The target is bacterial peptide deformylase.

Target sequence: MIMEIRKIGDPILKIKAKKVEKIDEKVKNLVRDMIETMKFSNGVGLAAPQVGESLRIIVVDYEENPIAFINPEILEMDGEVLDYEGCLSVPGVEVPIKRAERIIFKAQDLQGRTKRYKAKGLLARVIQHEVDHLEGILILDRAVEESTLAEEK

Starting binder sequence: QFARYRGIREVSEDEAVFVVEEPDGRRRSLRIDFGPEDFEENTREVLRELMRFPGQSRDLIRAFFREMRRLARERGLRFDRRDYFSLEVEQ

Co-folded model of the target and the binder:
Amino acid sequence: MIMEIRKIGDPILKIKAKKVEKIDEKVKNLVRDMIETMKFSNGVGLAAPQVGESLRIIVVDYEENPIAFINPEILEMDGEVLDYEGCLSVPGVEVPIKRAERIIFKAQDLQGRTKRYKAKGLLARVIQHEVDHLEGILILDRAVEESTLAEEK
Amino acid sequence: QFARYRGIREVSEDEAVFVVEEPDGRRRSLRIDFGPEDFEENTREVLRELMRFPGQSRDLIRAFFREMRRLARERGLRFDRRDYFSLEVEQ
Repeated sequence: MIMEIRKIGDPILKIKAKKVEKIDEKVKNLVRDMIETMKFSNGVGLAAPQVGESLRIIVVDYEENPIAFINPEILEMDGEVLDYEGCLSVPGVEVPIKRAERIIFKAQDLQGRTKRYKAKGLLARVIQHEVDHLEGILILDRAVEESTLAEEK
Repeated sequence: QFARYRGIREVSEDEAVFVVEEPDGRRRSLRIDFGPEDFEENTREVLRELMRFPGQSRDLIRAFFREMRRLARERGLRFDRRDYFSLEVEQ
């Protein structure tokens, strides 16, 4: 099912999402619908608050291999990259944001198994972006001055 | 409602352009530099441009990796998506 993407101004985007306590059929159905919604919107990532569910669930897709991360938690961050980001929930806006170049995070898969992951590059940026949604943080909250990016030529 | 991949044009042995059509019909050309010293950084720059518009990037990135695998191989350049996107399970 294609879900409505919530936009800036909706209170759900500004609250801290709740931990998933049980990975049941409701959670699995939500993940399926989030993946379908992300693909329909041609997005590379989506967080559950963006579809009206205040749960700590993100999905990422970067070569037709969508992956769900339940209760993701960033454990380590390394490096710093300044680059532009947009967001499905903040249409028509792109802002420069510093992200870690490399991250280590843990998350549960849909079978409830906790795994540790290392992500780098553009995927690390996407995951940090989606985890921000779980904290009620939007790209406008992290934007830096655009002149900084131009000066770093 | 989304930007679309419209093709890749080889300008020379060292240059191609990746063509994107915006929803309003405007076309954007993203330059790909196959010069060995610039290839990796230019590839990162193109990927960053493709990702600036969430909701517009998934199909563009897929097309980009497909074309880059072909074009880099034809030119004897190393291209591995894991240099730009990687996810590894550490246990």

All structures and outcomes here came from computer predictions, and none was measured in an experiment.

## Step 1: R62H

R62H changed a residue in the binder's second helix. The starting design had no reliably modelled binding position, so the arginine's contacts were unknown. The variant outperformed it in silico and became the working design. H62 hydrogen-bonded to target D61, and its shorter side chain may have fitted better beside that carboxylate.

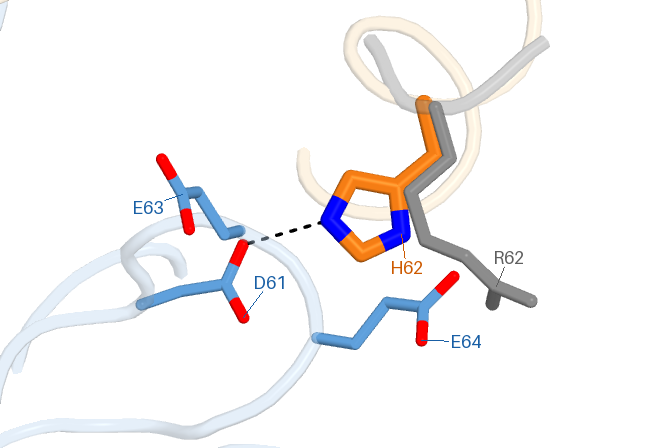
R62H near target D61, E63 and E64, with the old side chain gray, the new one orange and target residues blue. Only one of the repeated predictions is pictured each time, with dashes for its possible hydrogen bonds; the discussion ignores those that don't recur across predictions.

## Step 2: V89E

Binder V89, in the fourth strand, lay against target K115 and Y117. With V89E, predicted binding was essentially unchanged, and the substitution was set aside. Glutamate kept both contacts and formed a salt bridge with K115, perhaps gaining little because pairing charges costs them some of their hydration.

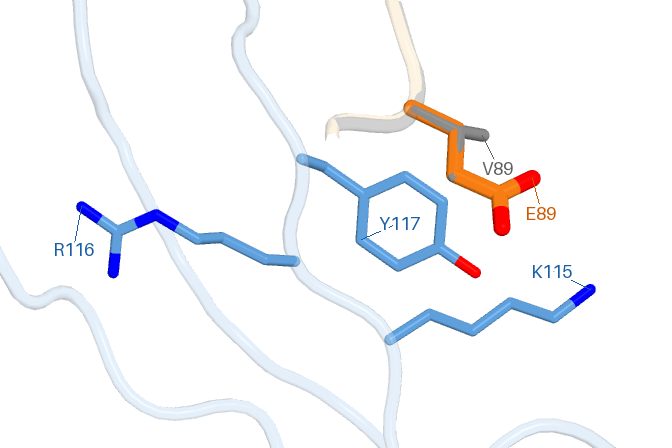
V89E beside target K115, R116 and Y117.

## Step 3: S86G

S86G removed a side chain from the same strand, where serine touched target K120 and shared a backbone hydrogen bond with it. This was predicted to boost binding and was carried forward. Glycine retained just the backbone bond, suggesting that the strands paired more comfortably without a side chain here.

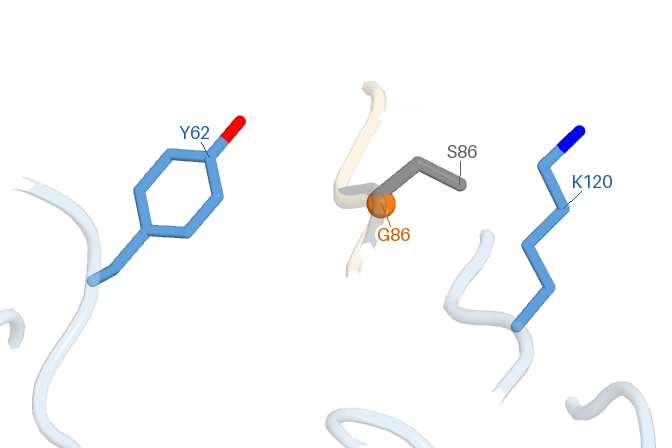
S86G with target Y62 and K120.

## Step 4: D59N

D59N neutralized an aspartate in the binder's second helix that contacted target N42 and hydrogen-bonded to it through the backbone. The variant scored level with the working design and was not kept. Asparagine, which can donate as well as accept hydrogen bonds, added a bond to N42 without evident benefit.

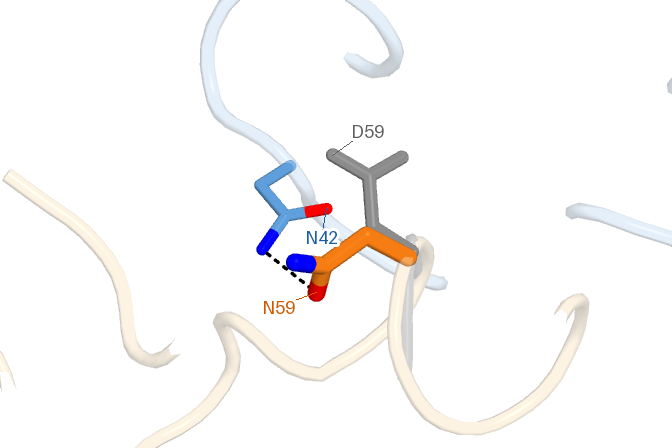
D59N next to target N42.

## Step 5: G55P

G55P stiffened a binder loop at a glycine that had no consistent target contact. It made no appreciable difference in silico, so glycine stayed. Proline reached target G86 and C87, apparently a tolerated but unimportant contact.

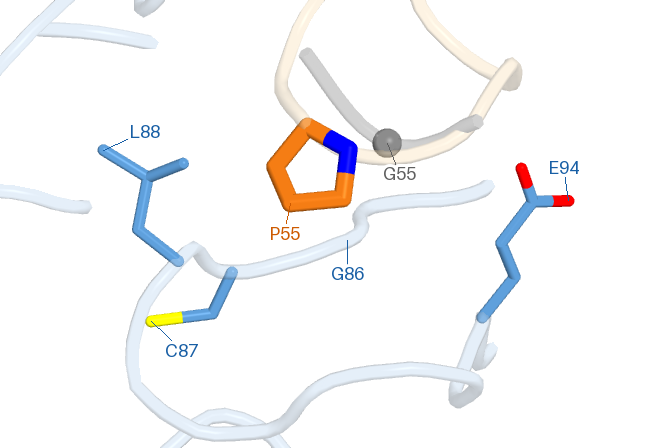
G55P near target G86, C87, L88 and E94.

## Step 6: M51S, D59E and G86D

Binder M51, in the first helix, rested on target L122, while binder D59 contacted target N42 and binder G86 shared a backbone bond with target K120. Together, M51S, D59E and G86D underperformed in silico and were dropped.

S51 still reached L122, E59 kept only the backbone bond to N42, and D86 added side-chain contact with K120. Reduced hydrophobic burial, looser contact with N42 or crowding at K120 could each have contributed.

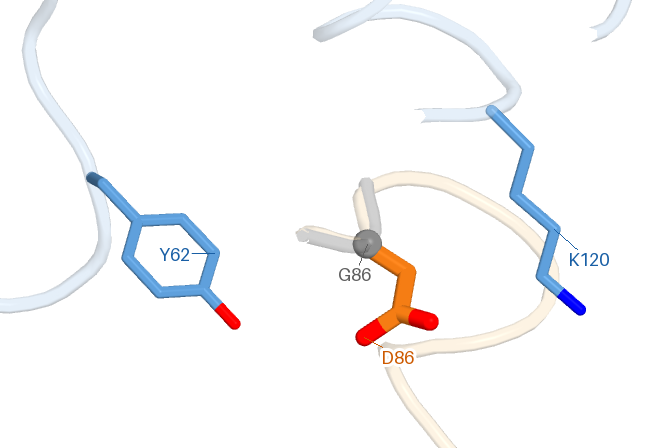
G86D with target Y62 and K120.

## Step 7: S57M

S57M enlarged a binder loop residue whose backbone hydrogen-bonded to that of target N42. The variant was expected to be a weaker binder and was discarded. Methionine kept the bond and reached target V44, but binder F2 lost contact with target S41 and N42. The extra bulk may have disturbed this patch.

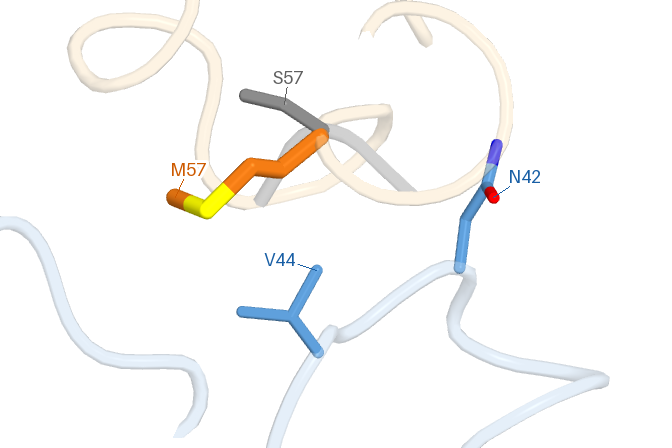
S57M beside target N42 and V44.

## Step 8: R52H, Q56I and Y84F

Binder R52, in the first helix, touched target Y84 and E94. In the binder's loops, Q56 met target L88, and Y84 shared a backbone bond with target L122. Combining R52H, Q56I and Y84F scored far below the working design, and none was retained.

The complex could no longer be modelled reliably. Each substitution altered or removed a polar group, but the loss could not be assigned to any one of them.

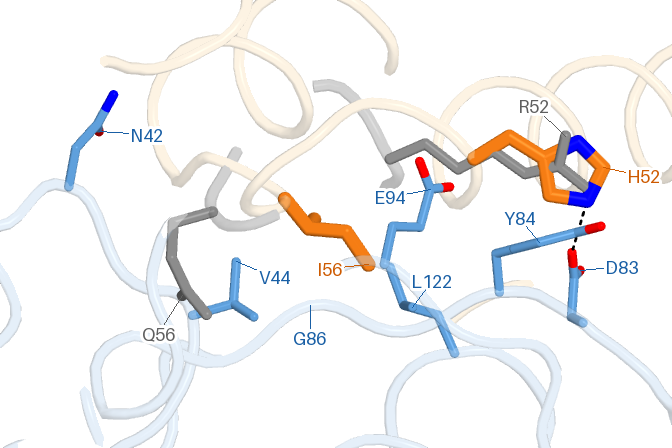
R52H and Q56I among target N42, V44, D83, Y84, G86, E94 and L122.

## Step 9: R58E

R58E reversed a charge in the binder's second helix. The arginine formed a salt bridge with target D61, hydrogen-bonded to target N42 through the backbone, and lay against target N42, G43 and the similarly charged K39.

Predicted binding was much weaker, so arginine stayed. The variant had no dependable binding position. Glutamate probably turned attraction to D61 into repulsion, outweighing any benefit near K39.

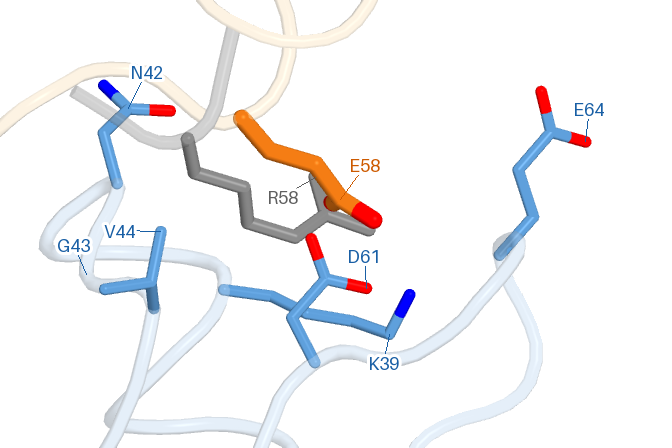
R58E with target K39, N42, G43, V44, D61 and E64.

## Step 10: G55P, R81Q and V89E

Binder G55 had no lasting target contact, binder loop residue R81 touched target E63, and binder V89 rested on target Y117. With G55P, R81Q and V89E together, the variant scored above the working design and replaced it.

P55 made no consistent contact, Q81 only grazed E63, and E89 touched Y117 and formed a salt bridge with target K115. G55P and V89E had each been neutral alone, so the gain might have come from R81Q or from the combination.

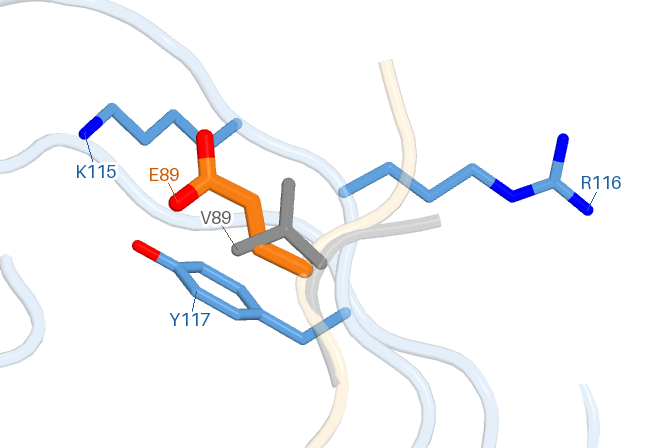
V89E alongside target K115, R116 and Y117.

## Step 11: L87F

L87F enlarged a residue in the binder's fourth strand. Leucine nestled among target Y62, F69, F105, Y117 and L123, with a backbone hydrogen bond to Y62. The substitution was predicted to diminish binding sharply and was rejected.

Phenylalanine gained target I67 and A119 but lost F105. The backbone bonds from binder Y84 to target L122 and from binder G86 to target K120 also disappeared. The rigid ring likely fitted this hydrophobic pocket poorly and pried the neighboring backbone away.

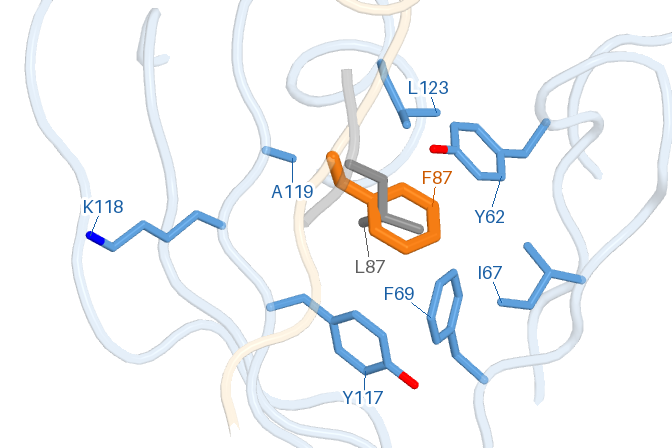
L87F among target Y62, I67, F69, Y117, K118, A119 and L123.

## Step 12: R52F, D83A and E89V

Binder R52, D83 and E89 formed salt bridges with target E94, K120 and K115, respectively. R52 also touched target Y84, and E89 touched target Y117. Replacing them through R52F, D83A and E89V underperformed in silico, leaving the working design unchanged.

F52 lay on target Y84 and E85, A83 scarcely reached K120, and V89 still touched K115 and Y117. The lost charge pairing was a plausible cause, though the substitutions' separate shares were unknown.

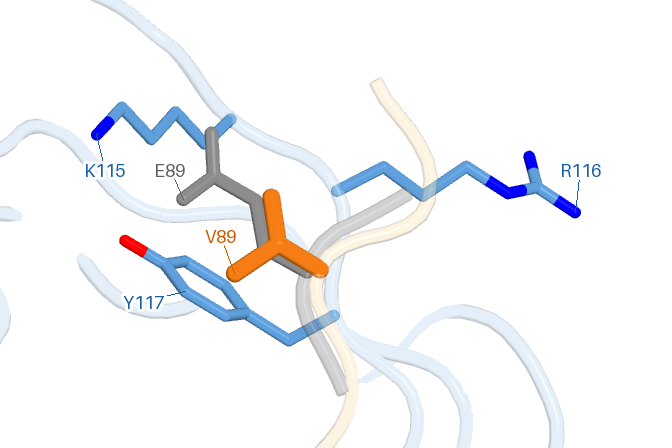
E89V beside target K115, R116 and Y117.

## Step 13: M51F and G86M

M51F and G86M added bulk where binder M51 touched target L122 and binder G86 shared a backbone bond with target K120. Predicted binding was weaker, and neither was kept.

F51 extended its contacts to target V44 and V126, while M86 kept the backbone bond and leaned on target K118 and K120. Crowding at position 86 would fit steps 3 and 6, but F51 could also have been responsible.

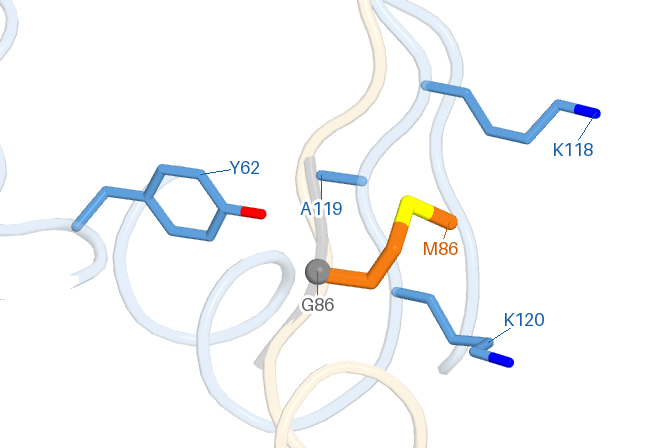
G86M with target Y62, K118, A119 and K120.

## Step 14: D83N

D83N removed the charge from the binder loop residue that formed a salt bridge with target K120. The variant scored below the working design, so aspartate remained. Asparagine hardly contacted the lysine despite its similar size, suggesting that the charge mattered, as it may have in step 12.

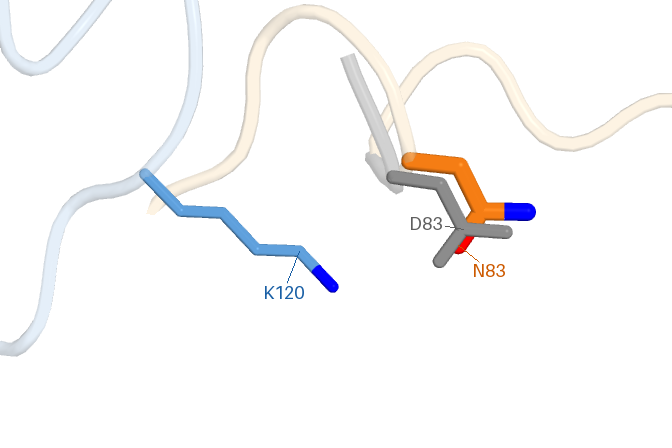
D83N next to target K120.

## Step 15: Y84D

Binder Y84 met the target through a backbone bond with L122. The Y84D variant was expected to be a far weaker binder and was abandoned. No reliable complex emerged, and a backbone contact alone did not explain why. Tyrosine may have supported the binder's own loop, a role that could also have suffered in step 8.

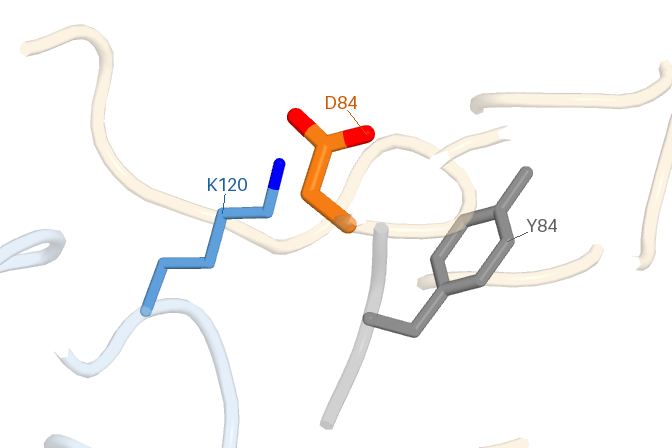
Y84D near target K120, with the variant superimposed on the working design's pose.

## Step 16: E90N

E90N altered a residue just beyond the binder's fourth strand. Glutamate formed salt bridges with target R116 and K118, lay against K118 and shared a backbone bond with R116. The substitution was predicted to diminish binding and was not adopted.

Asparagine kept only the backbone bond, while binder R52 gained packing against target E94. A shorter, neutral side chain probably suited this basic surface less well.

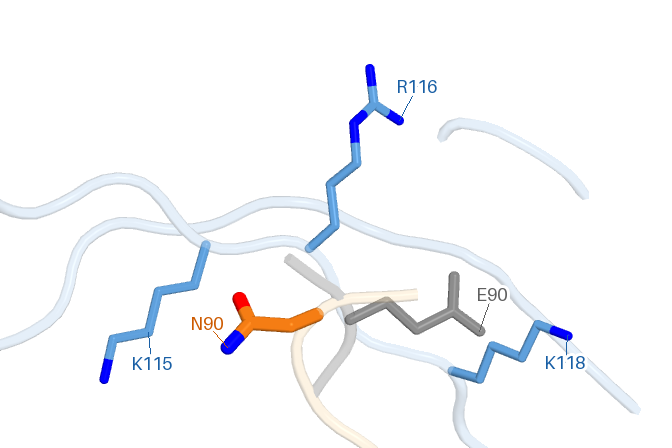
E90N with target K115, R116 and K118.

## Step 17: L50I and D59N

Binder L50, in the first helix, had no regular target contact, while binder D59 touched target N42 and bonded to it through the backbone. L50I with D59N outperformed the working design in silico, and both were kept.

I50 also stayed clear of the target, and N59 added a hydrogen bond to N42. Elsewhere, binder R52 gained packing against target E94, and binder R82 formed a salt bridge with target E63. D59N had been neutral in an earlier design, so L50I may have adjusted the binder's internal packing, but it was never tried alone.

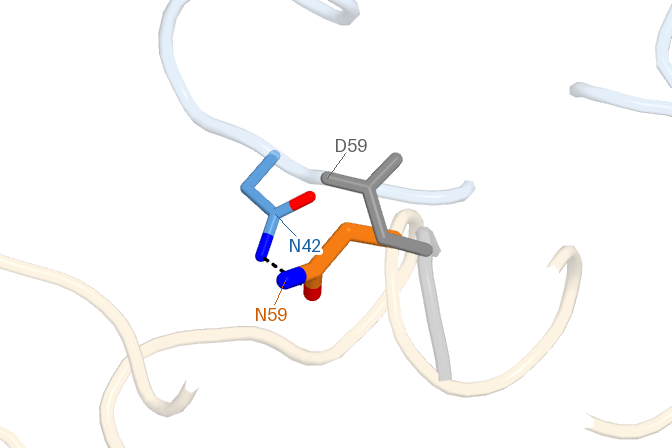
D59N beside target N42.

## The final design

The best design carried L50I, G55P, D59N, R62H, R81Q, S86G and V89E. It scored far above the start and had a confidently modelled interface.

Final sequence: QFARYRGIREVSEDEAVFVVEEPDGRRRSLRIDFGPEDFEENTREVLREIMRFPPQSRNLIHAFFREMRRLARERGLRFDQRDYFGLEEEQ

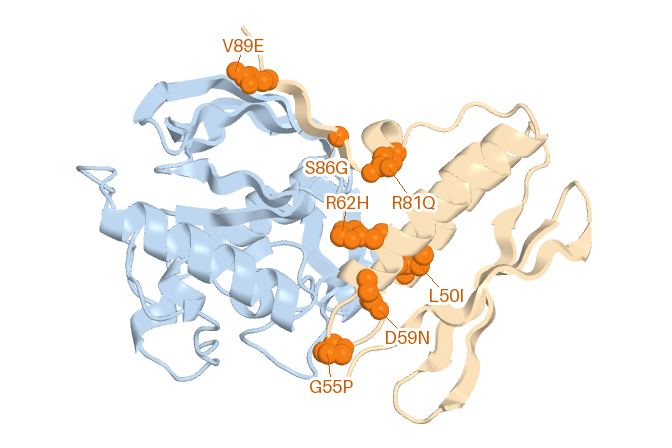
The whole final complex, with the target pale blue, the binder pale orange and side chains that differ from the start as orange spheres.

## What the predictions favored

The predictions favored a binder strand paired with the target's R116 to K120 stretch through the backbones of binder G86, E88 and E90. Glycine was preferred at binder position 86, and leucine at 87 filled the pocket around target Y62, F69 and F105. Acidic side chains at binder positions 83 and 90 suited the basic residues along that target strand, with less certain support for glutamate at 89.

Around target N42 and D61, they favored a small residue at binder position 57, arginine at 58 and histidine at 62, with asparagine accepted at 59. Binder L47, M51 and F85 covered target L122 with hydrophobic side chains, and binder R52 paired with target E94, though none of these was varied alone.

The clearest changes to avoid were glutamate at binder position 58, phenylalanine at 87 and aspartate at 84, followed by methionine at 57 and loss of charge at 83 or 90. Larger side chains often reached more of the target yet weakened predicted binding, sometimes at the cost of contacts already in place.